# Nanobody replacements against an MmcQ/YjbR family protein

The target is an MmcQ/YjbR family DNA-binding protein from Corynebacterium.

Target sequence: MSLSPSLHSLVRDVALQQANAEEMPFAGTWEAFKVKGKWFALLGMLNGKQILNVKVDPFEGERLRETYRGITPGYHMNKRHWITITEGEDVPAELVKELVVDSYRLVSGL

Starting nanobody, numbered sequentially rather than by an antibody scheme: EVQLVESGGGVVQPGGSLRLSCVASRIILGGRSTAWYRQTPGNQRDWLATIFSSGLKLYADSVKGRFTVSRDNAKNTVYLQMNSLRPEDTALYYCRDSQSGYWGQGTLVTVSS

Backbone model:
């Protein structure tokens, strides 16, 4: 049996390592991560599964959505600039980490 | 003001190899994600490969096994090594910095006998 971290645990660890990142509750049971007052990652639940919203380069987002079943247009976010990653699908943990870091950099300008 | 410059394109016979370079100014590529695309006349730009800040690499199925993306941080350059080239690889090749959204101006690759 493999004891893999949950999507939310993985994301929380990566997001909180980013400089000046702030975690806060959002819309009841969701969590948001901000830098410079702007969201770069949101954690929530959809249809019983953990999800992650991150900001993305529109061109990269399009290809990610075509490549991974677990990547869809941003749930309740701008569909061109945000994607949703769903736990338990085909998205590797290494890619999740990279997408959180990329979102942070897009939002922070670093 | 961010500038990306592709180079290394040219004419090559089928089965040949080329290495493309993407050199950046005003940004450091080592901390960012850089992607390669190509475009043929009348079509949208097709994604080929991405190298992330960590060095993680993703490839489109059409080039997997033939193309390799890499980065040399000392030269602030991202490369696309293209092997086993085919006529359908003929295109204008671009790099793109995901954070800034800037494109280079492209370098032409022609694969013909």
């Amino acid at each position: 049996m493999s004891l893999s971290p949950s999507l939310h645990s993985l994301v929380r660890d990566v997001a909180l390592q980013q400089a000046n990142a702030e975690e806060m509750p959002f819309a009841g049971t969701w969590e948001a991560f901000k830098v410079k007052g702007k969201w770069f990652a949101l954690l929530g639940m959809l249809n019983g599964k953990q999800i992650l919203n991150v900001k993305v380069d529109p061109f990269e987002g399009e290809r990610l959505r075509e490549t991974y079943r677990g990547i869809t247009p941003g749930y309740h976010m701008n569909k061109r600039h945000w994607i949703t990653i769903t736990e338990g699908e085909d998205v590797p943990a290494e890619l999740v980490k990279e997408l959180v870091v990329d979102s942070y950099r897009l939002v922070s300008g670093l | 003001e961010v500038q990306l410059v592709e180079s290394g394109g040219g004419v090559v016979q089928p089965g040949g190899s080329l290495r493309l370079s993407c050199v950046a100014s005003r940004i450091i590529l080592g901390g960012r994600s850089t992607a390669w695309y190509r475009q043929t006349p009348g079509n949208q730009r097709d994604w080929l490969a991405t190298i992330f800040s960590s060095g993680l690499k993703l490839y489109a199925d059409s080039v997997k096994g033939r193309f390799t993306v890499s980065r040399d941080n000392a030269k602030n350059t991202v490369y696309l090594q293209m092997n086993s080239l085919r006529p359908e690889d003929t295109a204008l090749y671009y790099c793109r910095d995901s954070q800034s959204g800037y494109w280079g101006q492209g370098t032409l690759v022609t694969v013909s006998s």

All structures and outcomes here are computed rather than measured, with each replacement judged by how a predictive model rates the interface.

## CDR3 near target Asp57

Trial 1 changes binder glycine 101 to arginine and scores below the template, meaning the best design so far, here the starting nanobody. Gly101 has no consistent target contact, and the variant cannot be placed reliably, so the contacts leave the drop unexplained.

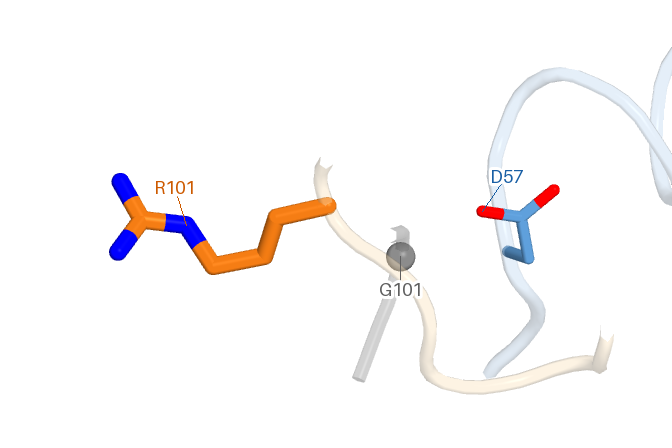
Glycine 101 to arginine near target Asp57, with the old residue gray, the new one orange and the target blue. Only one of the repeated predictions is pictured each time, with dashes for its possible hydrogen bonds; a bond that most other predictions lack is treated as absent in the text.

Trial 2, arginine 96 to lysine, also scores below the template. Binder Arg96 forms a salt bridge with target Asp57 and rests against Phe59, while the lysine variant's position is uncertain. Lysine keeps the charge, so the site may depend on arginine's flat guanidinium group, which suits both a carboxylate and an aromatic ring.

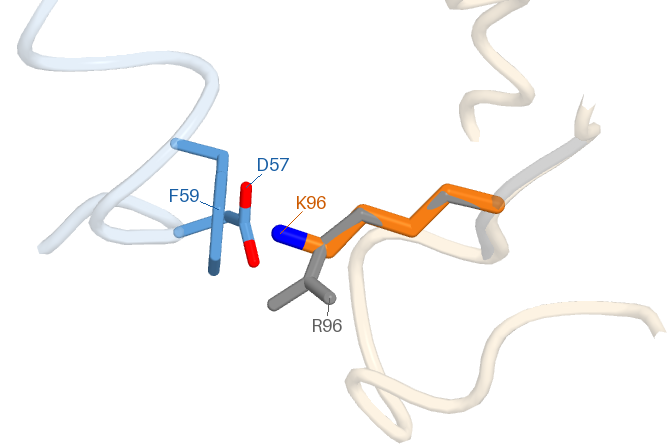
Arginine 96 to lysine, overlaid on the earlier pose, with target Asp57 and Phe59.

## CDR2 against target Leu95 and Glu98

Changing leucine 56 to histidine in trial 3 gives a design that scores below the template. Binder Leu56 lies against Glu94, Leu95 and Glu98 on a target helix. No dependable arrangement emerges for the variant, though histidine's small polar ring may cover this patch less well.

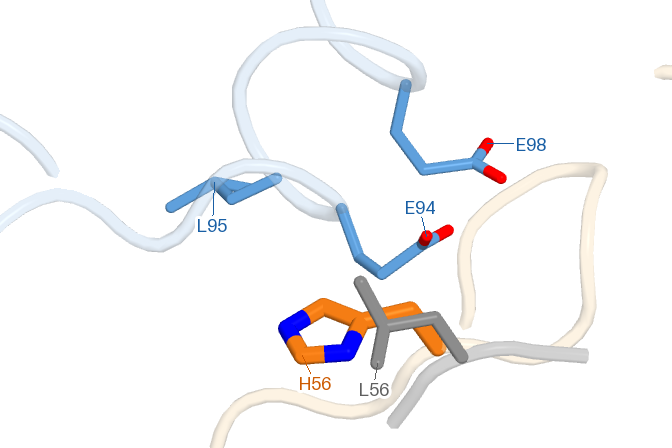
Leucine 56 to histidine beside target Glu94, Leu95 and Glu98.

Trial 4 takes phenylalanine 52 to lysine and scores below the template. Binder Phe52 sits against target Leu95 and Glu98, and with lysine the prediction does not settle on a complex. Despite the nearby acid, a flexible cation seems a poor substitute for a broad ring.

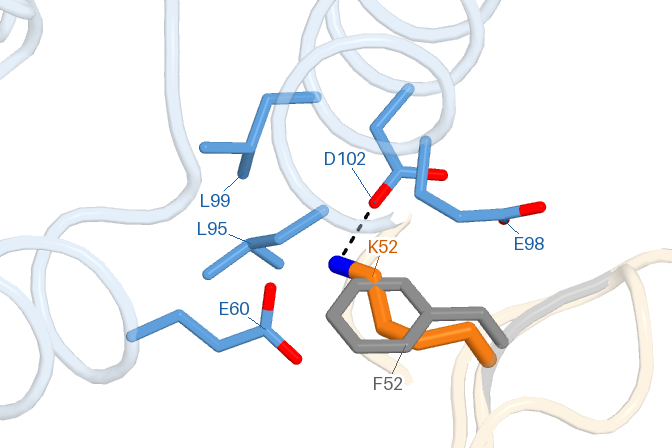
Phenylalanine 52 to lysine among target Glu60, Leu95, Glu98, Leu99 and Asp102.

## CDR3 and CDR2 along the target helices

Trial 5, glutamine 99 to isoleucine, scores above the template and is carried forward. Binder Gln99 touches target Arg105 and hydrogen bonds to the Leu110 backbone. Isoleucine gives up that bond and lies against both Arg105 and Leu106. A compact, beta-branched side chain may settle here more easily than a long, flexible one.

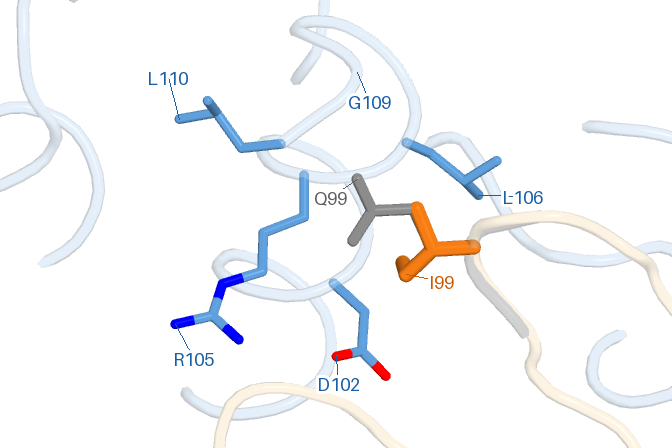
Glutamine 99 to isoleucine with target Asp102, Arg105, Leu106 and Leu110.

In trial 6, phenylalanine 52 to tyrosine scores far above the template and is kept alongside Ile99. The ring retains its contacts with target Leu95 and Glu98, and the residue now hydrogen bonds to target Glu60 and Arg63, while binder Thr50 loses its bond to Glu60. The likely advantage is that one added hydroxyl reaches a second helix without sacrificing the packing.

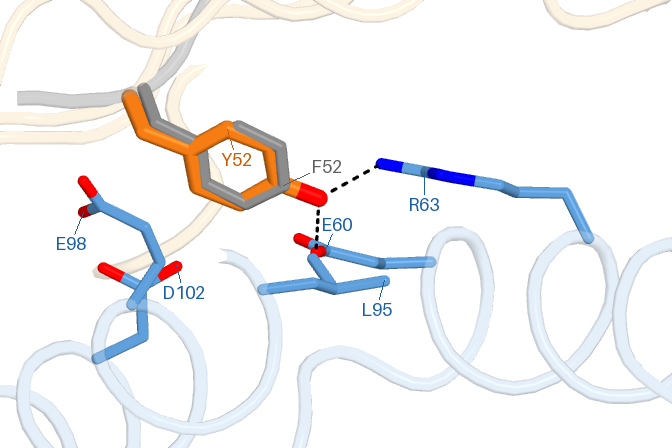
Phenylalanine 52 to tyrosine with target Glu60, Arg63, Leu95 and Glu98.

With leucine 56 to arginine, trial 7 scores far below the template. Binder Leu56 at this stage touches target Glu94 and Glu98. Arginine keeps contact with Glu94, bonds to its backbone and forms a salt bridge with Glu98. These attractive contacts do not explain the result, although exposed charge pairs often barely repay the cost of shedding water and immobilizing a long side chain.

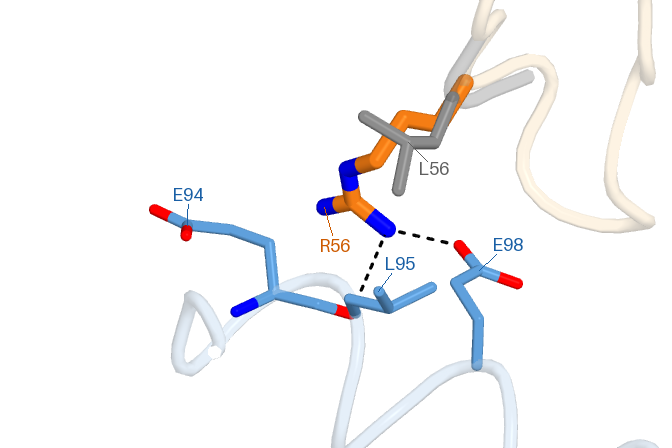
Leucine 56 to arginine next to target Glu94, Leu95 and Glu98.

## CDR1 and the target's C-terminal end

Trial 8 changes arginine 32 to tyrosine, which scores below the template. Binder Arg32 only grazes target Leu110, whereas tyrosine lies against Arg105 and Leu110 and bonds to the latter's backbone. Elsewhere, binder Ser53 loses its hydrogen bond to target Glu98, and binder Ser98 and Ile99 lose touch with target Asp57 and Asp102, respectively. The local gain may come at the expense of the wider fit.

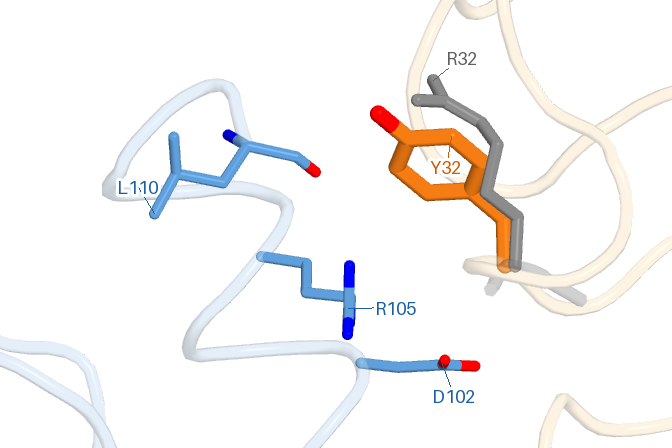
Arginine 32 to tyrosine near target Asp102, Arg105 and Leu110.

Glycine 31 to tryptophan, in trial 9, scores below the template too. The backbone hydrogen bond to target Arg105 survives and the indole adds packing there, but binder Ser98 loses contact with target Asp57. Glycine's backbone freedom may matter more than the extra surface.

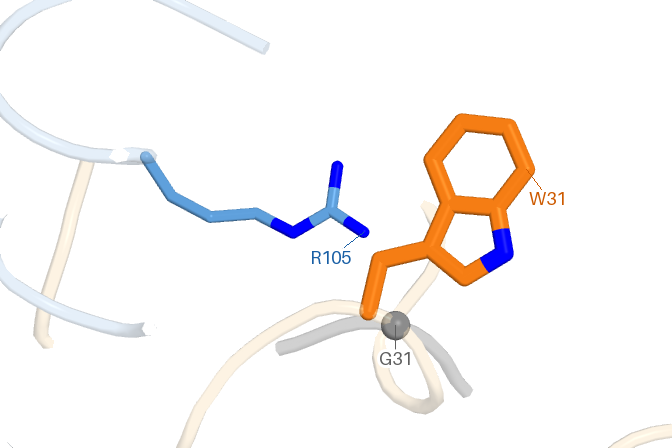
Glycine 31 to tryptophan beside target Arg105.

## The base of CDR3

Trial 10 takes arginine 96 to threonine and scores far below the template. The salt bridge to target Asp57 and the contact with Phe59 vanish, with nothing lasting in their place. Binder Ser98 and Ile99 also part from target Asp57 and Asp102, respectively. Together with the lysine result, this suggests that arginine's reach, shape and charge all help anchor the loop.

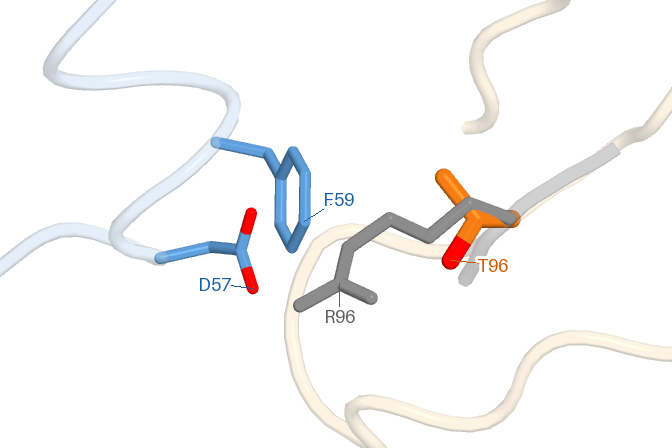
Arginine 96 to threonine with target Asp57 and Phe59.

## CDR2 around target Glu94 to Glu98

In trial 11, leucine 56 to tyrosine scores about level with the template, so leucine stays. Tyrosine keeps the contacts with target Glu94 and Glu98 and adds Leu95. Its large ring apparently supplies an adequate packing surface, with no net advantage.

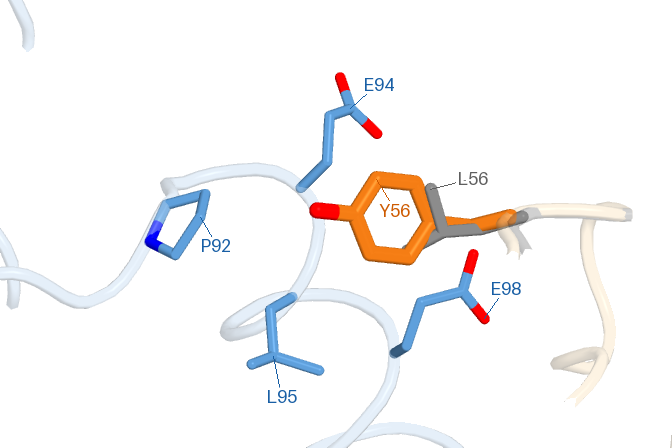
Leucine 56 to tyrosine with target Pro92, Glu94, Leu95 and Glu98.

Trial 12, leucine 58 to histidine, roughly ties the template and is not adopted. Either side chain touches target Leu95, and binder Thr50 loses its hydrogen bond to target Arg63 at no evident net cost. Position 58 seems to accept histidine more readily than position 56.

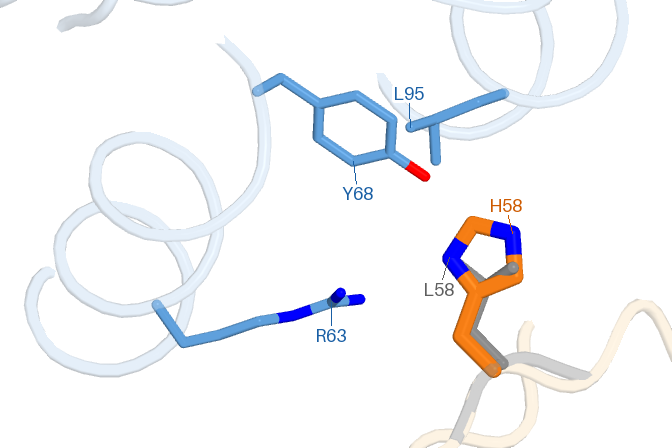
Leucine 58 to histidine near target Arg63, Tyr68 and Leu95.

The replacement in trial 13, leucine 56 to isoleucine, scores below the template. Its contacts move from target Glu94 and Glu98 to Pro92 and Leu95. Binder Tyr52 gains packing against target Glu60, and the binder backbone at Ser53 and Ser54 bonds to target Glu98. However, hydrogen bonds disappear from binder Ser33 to target Asp102, and from binder Thr50 and Tyr52 to target Arg63. Branching next to the backbone may shift how the nanobody sits, so hydrophobicity alone seems insufficient.

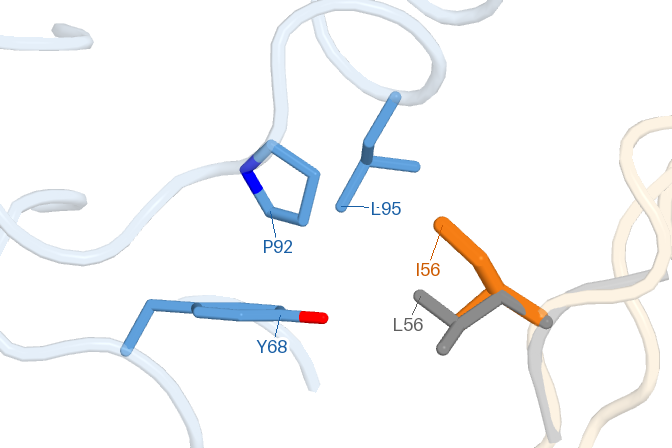
Leucine 56 to isoleucine, with the old binder overlaid on the new pose, near target Tyr68, Pro92 and Leu95.

Trial 14 changes serine 53 to proline and scores below the template. Binder Ser53 hydrogen bonds to target Glu98, which proline hardly reaches. Binder Ser54 gains a backbone bond to that glutamate, but binder Leu56 stops packing against it. Proline has neither a hydroxyl nor a backbone NH to donate, which plausibly accounts for the drop.

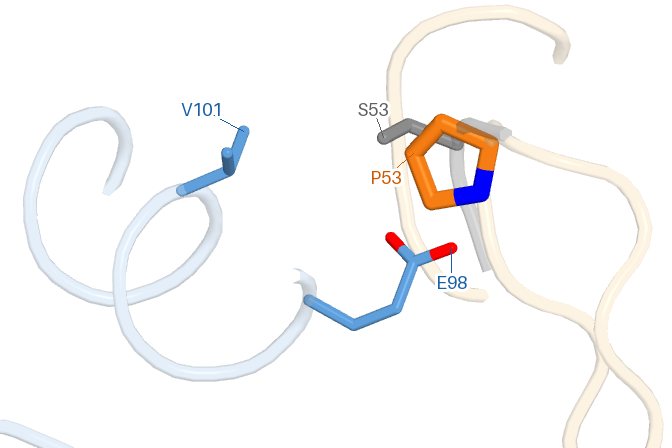
Serine 53 to proline beside target Glu98 and Val101.

## CDR3 beside target Arg105

Isoleucine 99 to threonine, in trial 15, scores on a par with the template, which keeps isoleucine. Binder Ile99 touches target Asp102, Arg105 and Leu106, while threonine retains only Arg105, and binder Ser98 loses contact with target Asp57. Since both side chains are beta-branched, shape may count for more here than the extra nonpolar contact.

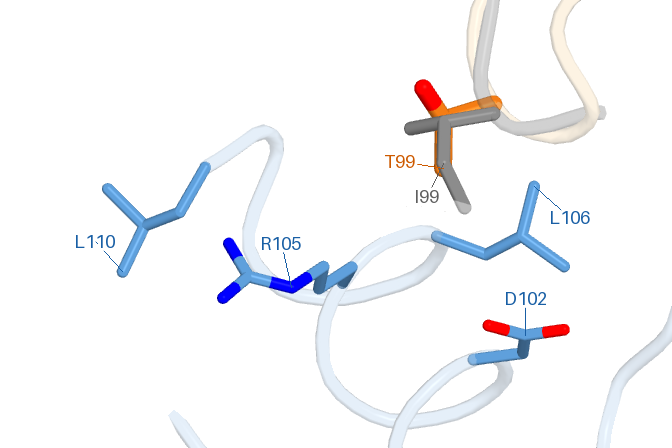
Isoleucine 99 to threonine with target Asp102, Arg105, Leu106 and Leu110.

## The CDR2 turn

Trial 16, serine 54 to glycine, scores above the template and is kept. Serine's hydrogen bond to target Glu98 gives way to backbone bonds from binder Gly54, Gly55 and Leu56. Binder Tyr52 also gains packing against target Glu60, while binder Ile99 loses contact with target Asp102. Glycine probably lets the turn bend so that its NH groups cup the carboxylate.

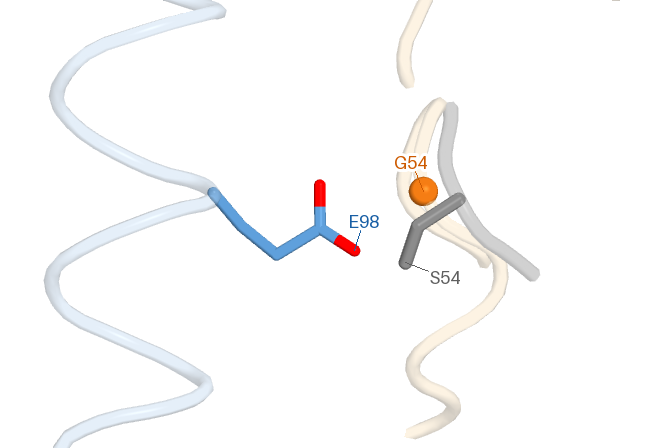
Serine 54 to glycine next to target Glu98.

## The whole interface

The best design combines glutamine 99 to isoleucine, phenylalanine 52 to tyrosine and serine 54 to glycine. It scores far above the starting nanobody, and its interface is predicted with confidence.

Final sequence: EVQLVESGGGVVQPGGSLRLSCVASRIILGGRSTAWYRQTPGNQRDWLATIYSGGLKLYADSVKGRFTVSRDNAKNTVYLQMNSLRPEDTALYYCRDSISGYWGQGTLVTVSS

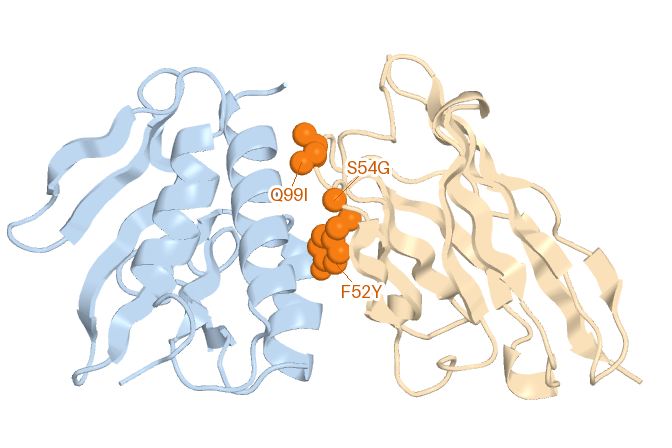
The final complex, with the target pale blue, the binder pale orange and the side chains that differ from the start as orange spheres.

The predictions favor a binder with two anchors: Arg96 against target Asp57 and Phe59, and Tyr52 packing against target Leu95 and Glu98 while bonding to Glu60 and Arg63. Around target Glu98, they prefer serine at binder position 53 and glycine at 54, where the backbone does the bonding. Binder position 56 does best with leucine or tyrosine, position 99 with a compact, beta-branched side chain, and position 58 accepts leucine or histidine.

The same predictions argue against lysine or threonine at binder position 96, proline at 53, histidine or isoleucine at 56, and large aromatics at 31 or 32. They also discourage positive charges at 52 or 56: although the facing target surface is acidic, it appears to prefer close packing and neutral hydrogen bond donors from this loop.